# Mutating a minibinder against glutaredoxin-2

The target is mitochondrial glutaredoxin-2.

Target sequence: MGSQSTKIVRTTKMASSADVQLFIKKAVTDNKVVVFSKSYCPYCTMAKEVFQKVKQPMTVIELDERDDGAVIQDTLAQMTGFRTVPQVFINGNCVGGGTDVKALYSSGKLEPMLIG

Starting binder: GRLSMKEKLEKEVRELLKKYRETGKVSKEEAARAFEIMYKNLGPDVELPKEDAKVLNKFYLIYKELNQ

Backbone model:
Amino acid sequence: MGSQSTKIVRTTKMASSADVQLFIKKAVTDNKVVVFSKSYCPYCTMAKEVFQKVKQPMTVIELDERDDGAVIQDTLAQMTGFRTVPQVFINGNCVGGGTDVKALYSSGKLEPMLIG
Amino acid sequence: GRLSMKEKLEKEVRELLKKYRETGKVSKEEAARAFEIMYKNLGPDVELPKEDAKVLNKFYLIYKELNQ
Repeated sequence: MGSQSTKIVRTTKMASSADVQLFIKKAVTDNKVVVFSKSYCPYCTMAKEVFQKVKQPMTVIELDERDDGAVIQDTLAQMTGFRTVPQVFINGNCVGGGTDVKALYSSGKLEPMLIG
Repeated sequence: GRLSMKEKLEKEVRELLKKYRETGKVSKEEAARAFEIMYKNLGPDVELPKEDAKVLNKFYLIYKELNQ
């Protein structure tokens, strides 16, 4: 009996869109602020800095540090209508990206959203 | 016109990102301008390779410093 494994090809099952959609929905339901992010993205840094400035704890999901990051990003695009990062959720609702969070902060609208 | 202006601004940003990646040297004013163009004129829809996004993130820190 010969061995089949002269070259090992690991077939990693990609997370399905349904599995990822459940993950996203649970994350945004269970956490007041969720930032879907890439660790190297300046708009992601900008969004995080706004929440740090107002002392709001946030759950950060770094898509570039996950095997399923691309599927999460694709699924977020289907859910929200934009593909870019960050995608920011407050109380389960998408409020947009980093420039949107900055604008909410600058107009005084962000902090009331965090109380409610 | 209008497309020419936006195309010129995008080219300027990409050239500054490339200059920094290749030489490590741009002035603080150039770095801040590159981020300002991205932030105020082009928006997040302009896709950048990961390495350029990292450089733009450094430019963001300089932009903040100069635009206190």

All structures and binding outcomes here are computed predictions, untested by experiment.

## A53S and L56F

How does this pair affect binding?

Result: Predicted binding suffers greatly. In the binder's third helix, Ala53 rests on target Tyr40 and Leu56 on target Pro42. With a hydroxyl and an aromatic ring added, the mutant cannot be placed reliably on the target. Either mutation could be responsible.

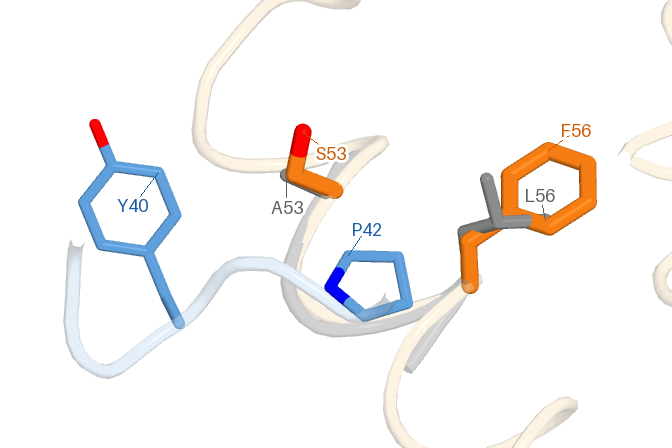
A53S and L56F near target Tyr40 and Pro42, with old side chains gray, new ones orange and target residues blue. Only one of the repeated predictions is pictured each time, with dashes for its possible hydrogen bonds; a bond that most other predictions lack is treated as absent in the text.

## F35L and N57S

What is the binding outcome of these mutations?

Result: A large predicted reduction. Binder Phe35, in helix 2, touches target Met46, while binder Asn57, in helix 3, meets target Pro42 and hydrogen-bonds to Thr45. The smaller replacements may fall short of these partners, and no convincing complex emerges.

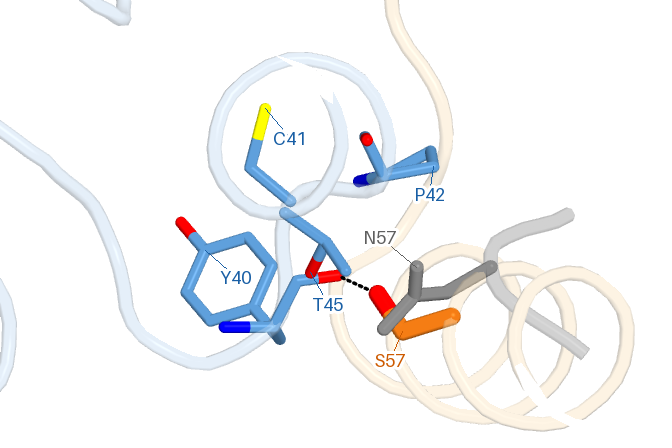
N57S near target Pro42 and Thr45.

## D45L and L56E

Is this mutant a gain, a loss or neutral?

Result: A heavy predicted loss, with no dependable binding mode. Binder loop residue Asp45 only grazes target Thr84. Replacing the binder's hydrophobic Leu56 with a charge beside target Pro42 seems costlier, though the effects are not separated.

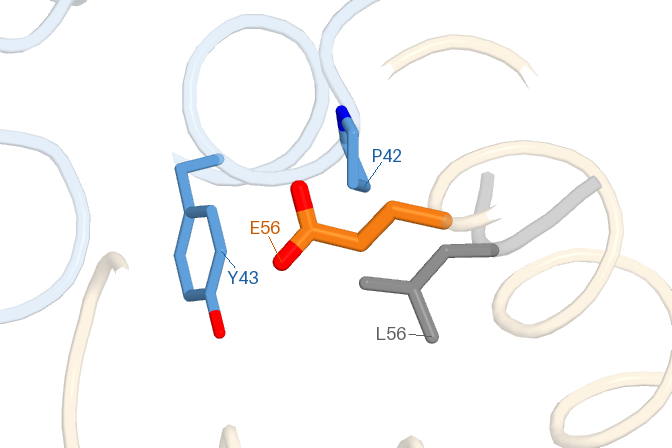
L56E near target Pro42 and Tyr43.

## Y60F and K64E

Would these helix 3 mutations make a poorer binder?

Result: Yes, a poorer one is predicted. Binder Phe60 keeps the packing against target Thr45, Met46 and Glu49 but lacks the hydroxyl that bonded to Glu49. Binder Lys64 formed a salt bridge with that same glutamate. Glu64 puts a like charge beside it, and a new bridge to target Lys102 apparently cannot compensate.

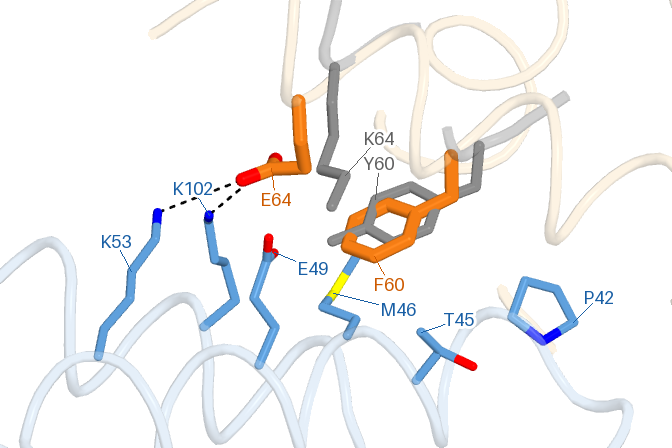
Y60F and K64E near target Met46, Glu49 and Lys102.

## P44S and K50I

Is it true that this pair impairs recognition?

Result: True, and severely in the prediction. The binder's loop Pro44 lies against target Tyr43, and its helix 3 Lys50 against target Tyr40. Both contacts with aromatic residues may be disturbed, but the mutant's placement is too uncertain to tell.

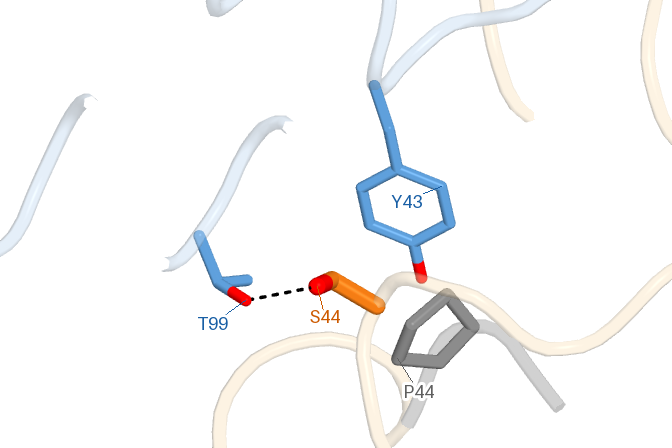
P44S near target Tyr43 and Thr99.

## K54R and L56Y

How does this mutant fare against the best design so far, still the starting binder?

Result: It is predicted to fare far worse, finding no clear fit. Binder Lys54, in helix 3, leans on target Tyr40, and arginine preserves its charge. Binder Tyr56 may suit target Pro42 less well than leucine, but neither mutation is tested alone.

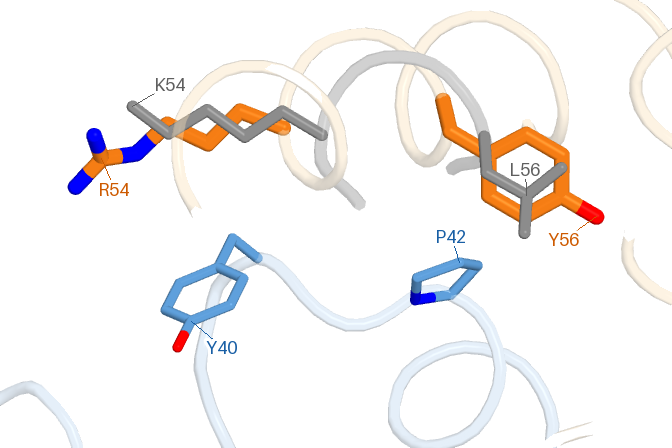
K54R and L56Y near target Tyr40 and Pro42.

## M38Q and N57M

What effect do these mutations have?

Result: Predicted binding improves, and both are carried forward. Binder Met57 gives up asparagine's hydrogen bond but spreads across target Tyr40, Cys41, Pro42 and Thr45, suggesting that this patch welcomes a flexible, nonpolar chain. In binder helix 2, Gln38 loses Met38's backbone hydrogen bond to target Tyr43.

Elsewhere, binder Tyr39 gains contact with target Tyr43, binder Pro44 reaches target Thr99, and binder Glu47 forms a salt bridge with target Lys38, while binder Tyr60 leaves target Thr45. Neither mutation can take sole credit.

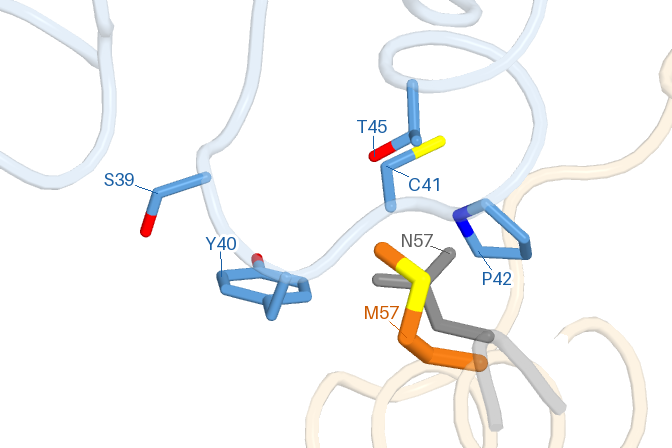
N57M near target Tyr40, Cys41, Pro42 and Thr45.

## M57Q and Y60W

What happens to binding with this pair?

Result: A steep predicted reduction, leaving no credible complex. Glutamine makes binder position 57 polar again. Tryptophan adds bulk and removes the hydroxyl where binder Tyr60 met target Pro42, Met46 and Glu49. Either could spoil the fit.

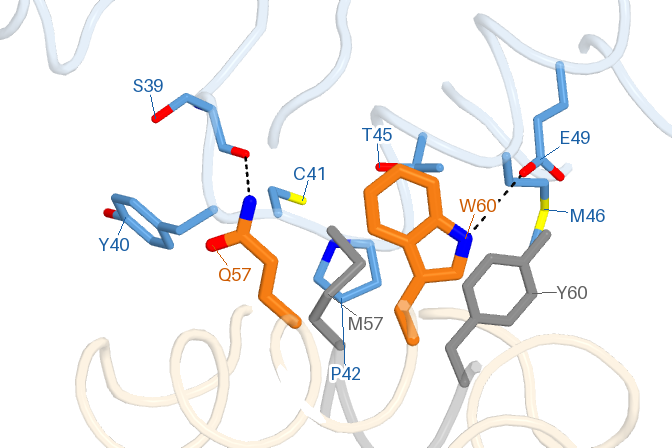
M57Q and Y60W near target Pro42, Thr45, Met46 and Glu49.

## G43L and L56R

Should this mutant be labelled gain, loss or neutral?

Result: A large predicted loss, with no reliable docking. Binder Gly43 only brushes target Tyr43, but leucine could restrict its loop. Binder Arg56 brings a charge to what was a nonpolar contact with target Pro42.

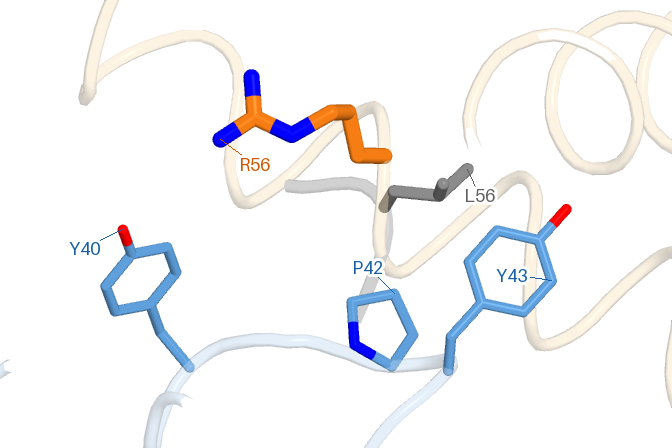
L56R near target Tyr40, Pro42 and Tyr43.

## A53L and Y60Q

Suppose both are present: does the binder become poorer?

Result: Yes, much poorer by prediction. Leucine enlarges binder position 53 beside target Tyr40, while glutamine removes the binder ring that covered target Pro42 and Met46. Without a trustworthy complex, the cause stays open.

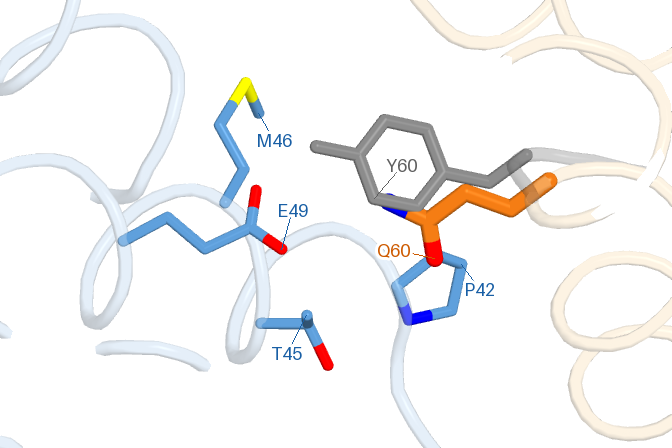
Y60Q near target Pro42, Met46 and Glu49.

## Y20E and A53M

Would these mutations impair recognition?

Result: No, predicted recognition improves, and both are kept. Where binder Ala53 touched only target Tyr40, Met53 also reaches Cys41 and Pro42. Binder Phe35, Leu56 and Tyr60 gain contacts with target Pro42, Tyr43 and Thr45, respectively. Methionine's reach is a plausible cause, although Y20E, in helix 1 and without steady target contact, may contribute.

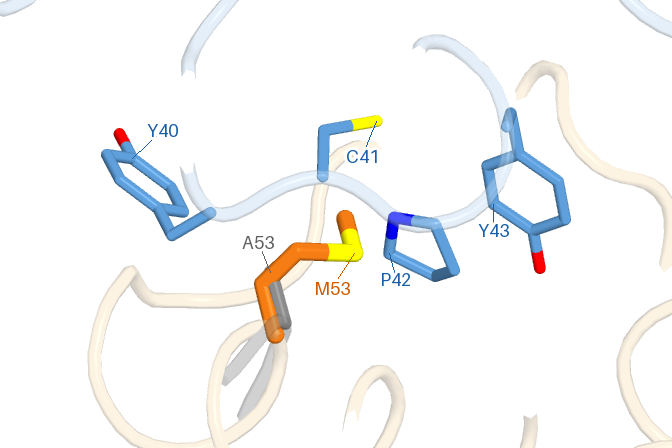
A53M near target Tyr40, Cys41 and Pro42.

## L48Y

How does this mutant compare with the best design so far?

Result: It fares better in the prediction and is carried forward. Neither side chain at this binder loop position steadily touches the target, so the effect is presumably indirect. Binder Gln38 gains a hydrogen bond to target Tyr43, while binder Pro44, Glu47 and Leu56 lose contacts with target Thr99, Gln73 and Tyr43, respectively. This exchange does not clearly explain the gain.

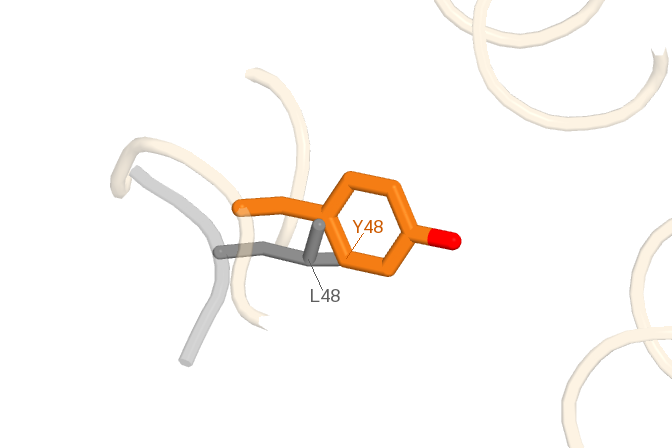
L48Y, with no target residue close enough to draw.

## L17F and M53D

How would you characterise this pair's effect?

Result: Very unfavourable for predicted binding. Short, charged Asp53 on the binder keeps target Tyr40 but loses Cys41 and Pro42, a likely cost. Binder position 17, in helix 1, has no lasting target contact either way, though phenylalanine could affect the fold.

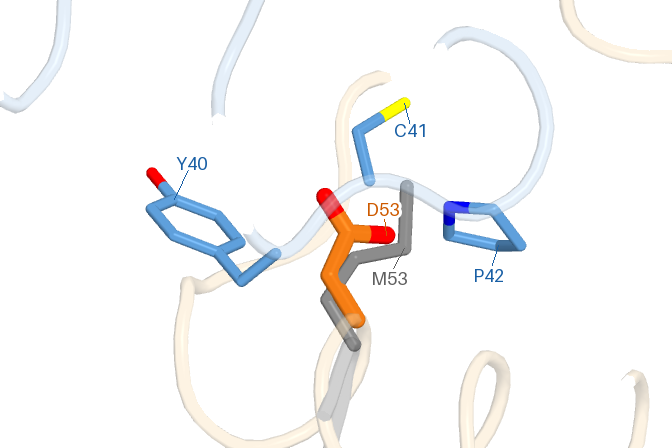
M53D near target Tyr40, Cys41 and Pro42.

## D45G and M53E

What outcome follows from these mutations?

Result: No meaningful predicted shift, and neither is kept. Binder Gly45 gives up only a faint contact with target Thr84. Binder Glu53 is charged like aspartate but longer, and still spans target Tyr40, Cys41 and Pro42. Reach may therefore matter more than charge here.

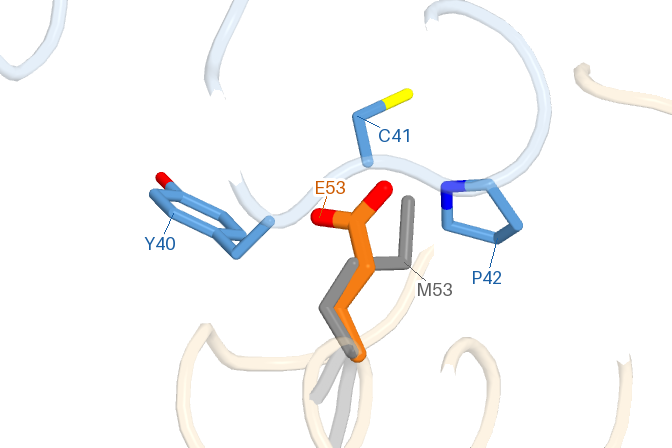
M53E near target Tyr40, Cys41 and Pro42.

## M53L and L56M

Is this swap a gain, a loss or neutral?

Result: A large predicted loss. Binder Met56 retains the contact with target Pro42, but the shorter, branched binder Leu53 reaches only target Tyr40. This again suggests that length matters at position 53, although L56M may share the blame.

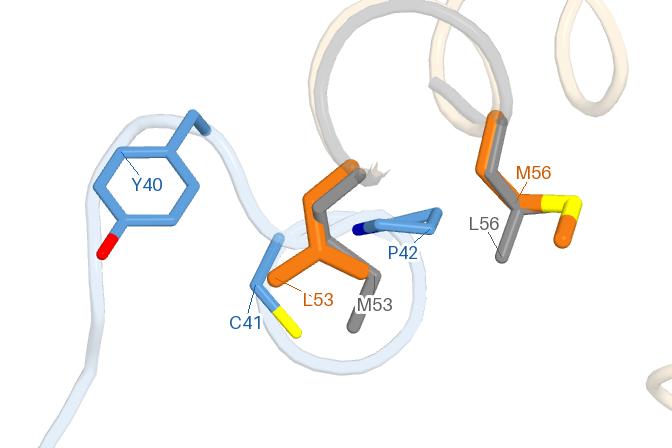
M53L and L56M near target Tyr40, Cys41 and Pro42.

## Y60R

Would this mutation weaken the binder?

Result: Yes, predicted binding is far poorer. Binder Arg60 forms a salt bridge with target Glu49 but loses tyrosine's packing across Pro42, Thr45, Met46 and Glu49. Binder Phe35 also parts from target Pro42 and Met46. A charge pair seems a poor substitute for the ring's broad contact.

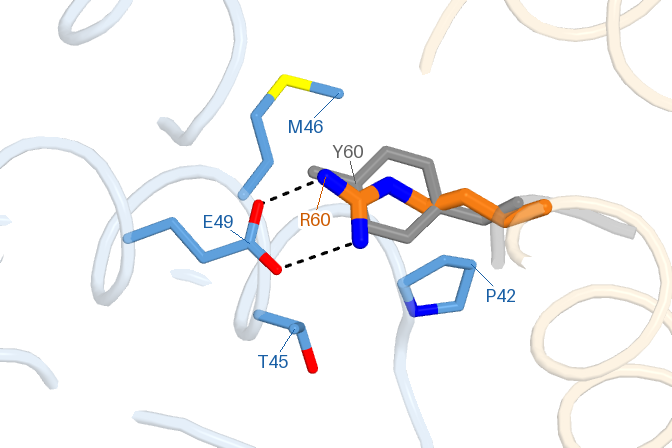
Y60R near target Pro42, Thr45, Met46 and Glu49.

## The final design and what the target wants

The best design carries Y20E, M38Q, L48Y, A53M and N57M, and is predicted to bind far better than the start.

Final sequence: GRLSMKEKLEKEVRELLKKERETGKVSKEEAARAFEIQYKNLGPDVEYPKEDMKVLMKFYLIYKELNQ

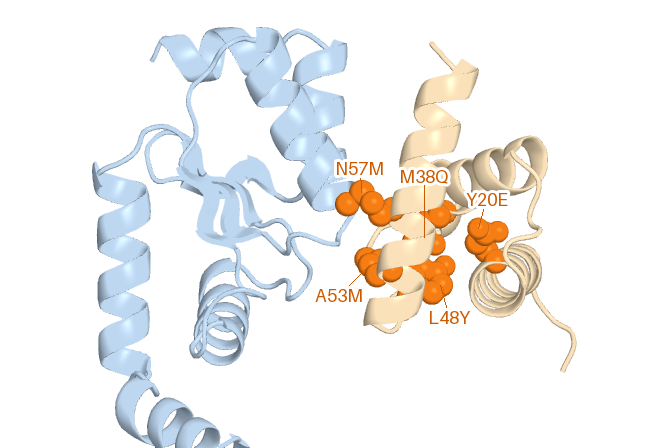
The final complex, with the target pale blue, the binder pale orange and mutated side chains as orange spheres.

The predictions favor covering target Tyr40, Cys41 and Pro42 with long, unbranched side chains from binder positions 53 and 57. Methionine serves at both, and glutamate appears tolerable at 53. They also favor binder Tyr60, whose ring covers target Pro42, Thr45 and Met46, and whose hydroxyl joins binder Lys64 in engaging target Glu49.

Around this core, binder Phe35 and Tyr39 lay aromatic rings on target Met46, binder Gln38 and Pro44 hold target Tyr43, and binder Lys50 flanks target Tyr40. Binder Tyr48 seems to help indirectly. Leucine is the safest choice at binder position 56, against target Pro42, since every replacement fares far worse, though always alongside another mutation.

The predictions argue against losing the binder's ring at 60, shortening its methionine at 53, or trading the partners of target Glu49 for a nearby negative charge.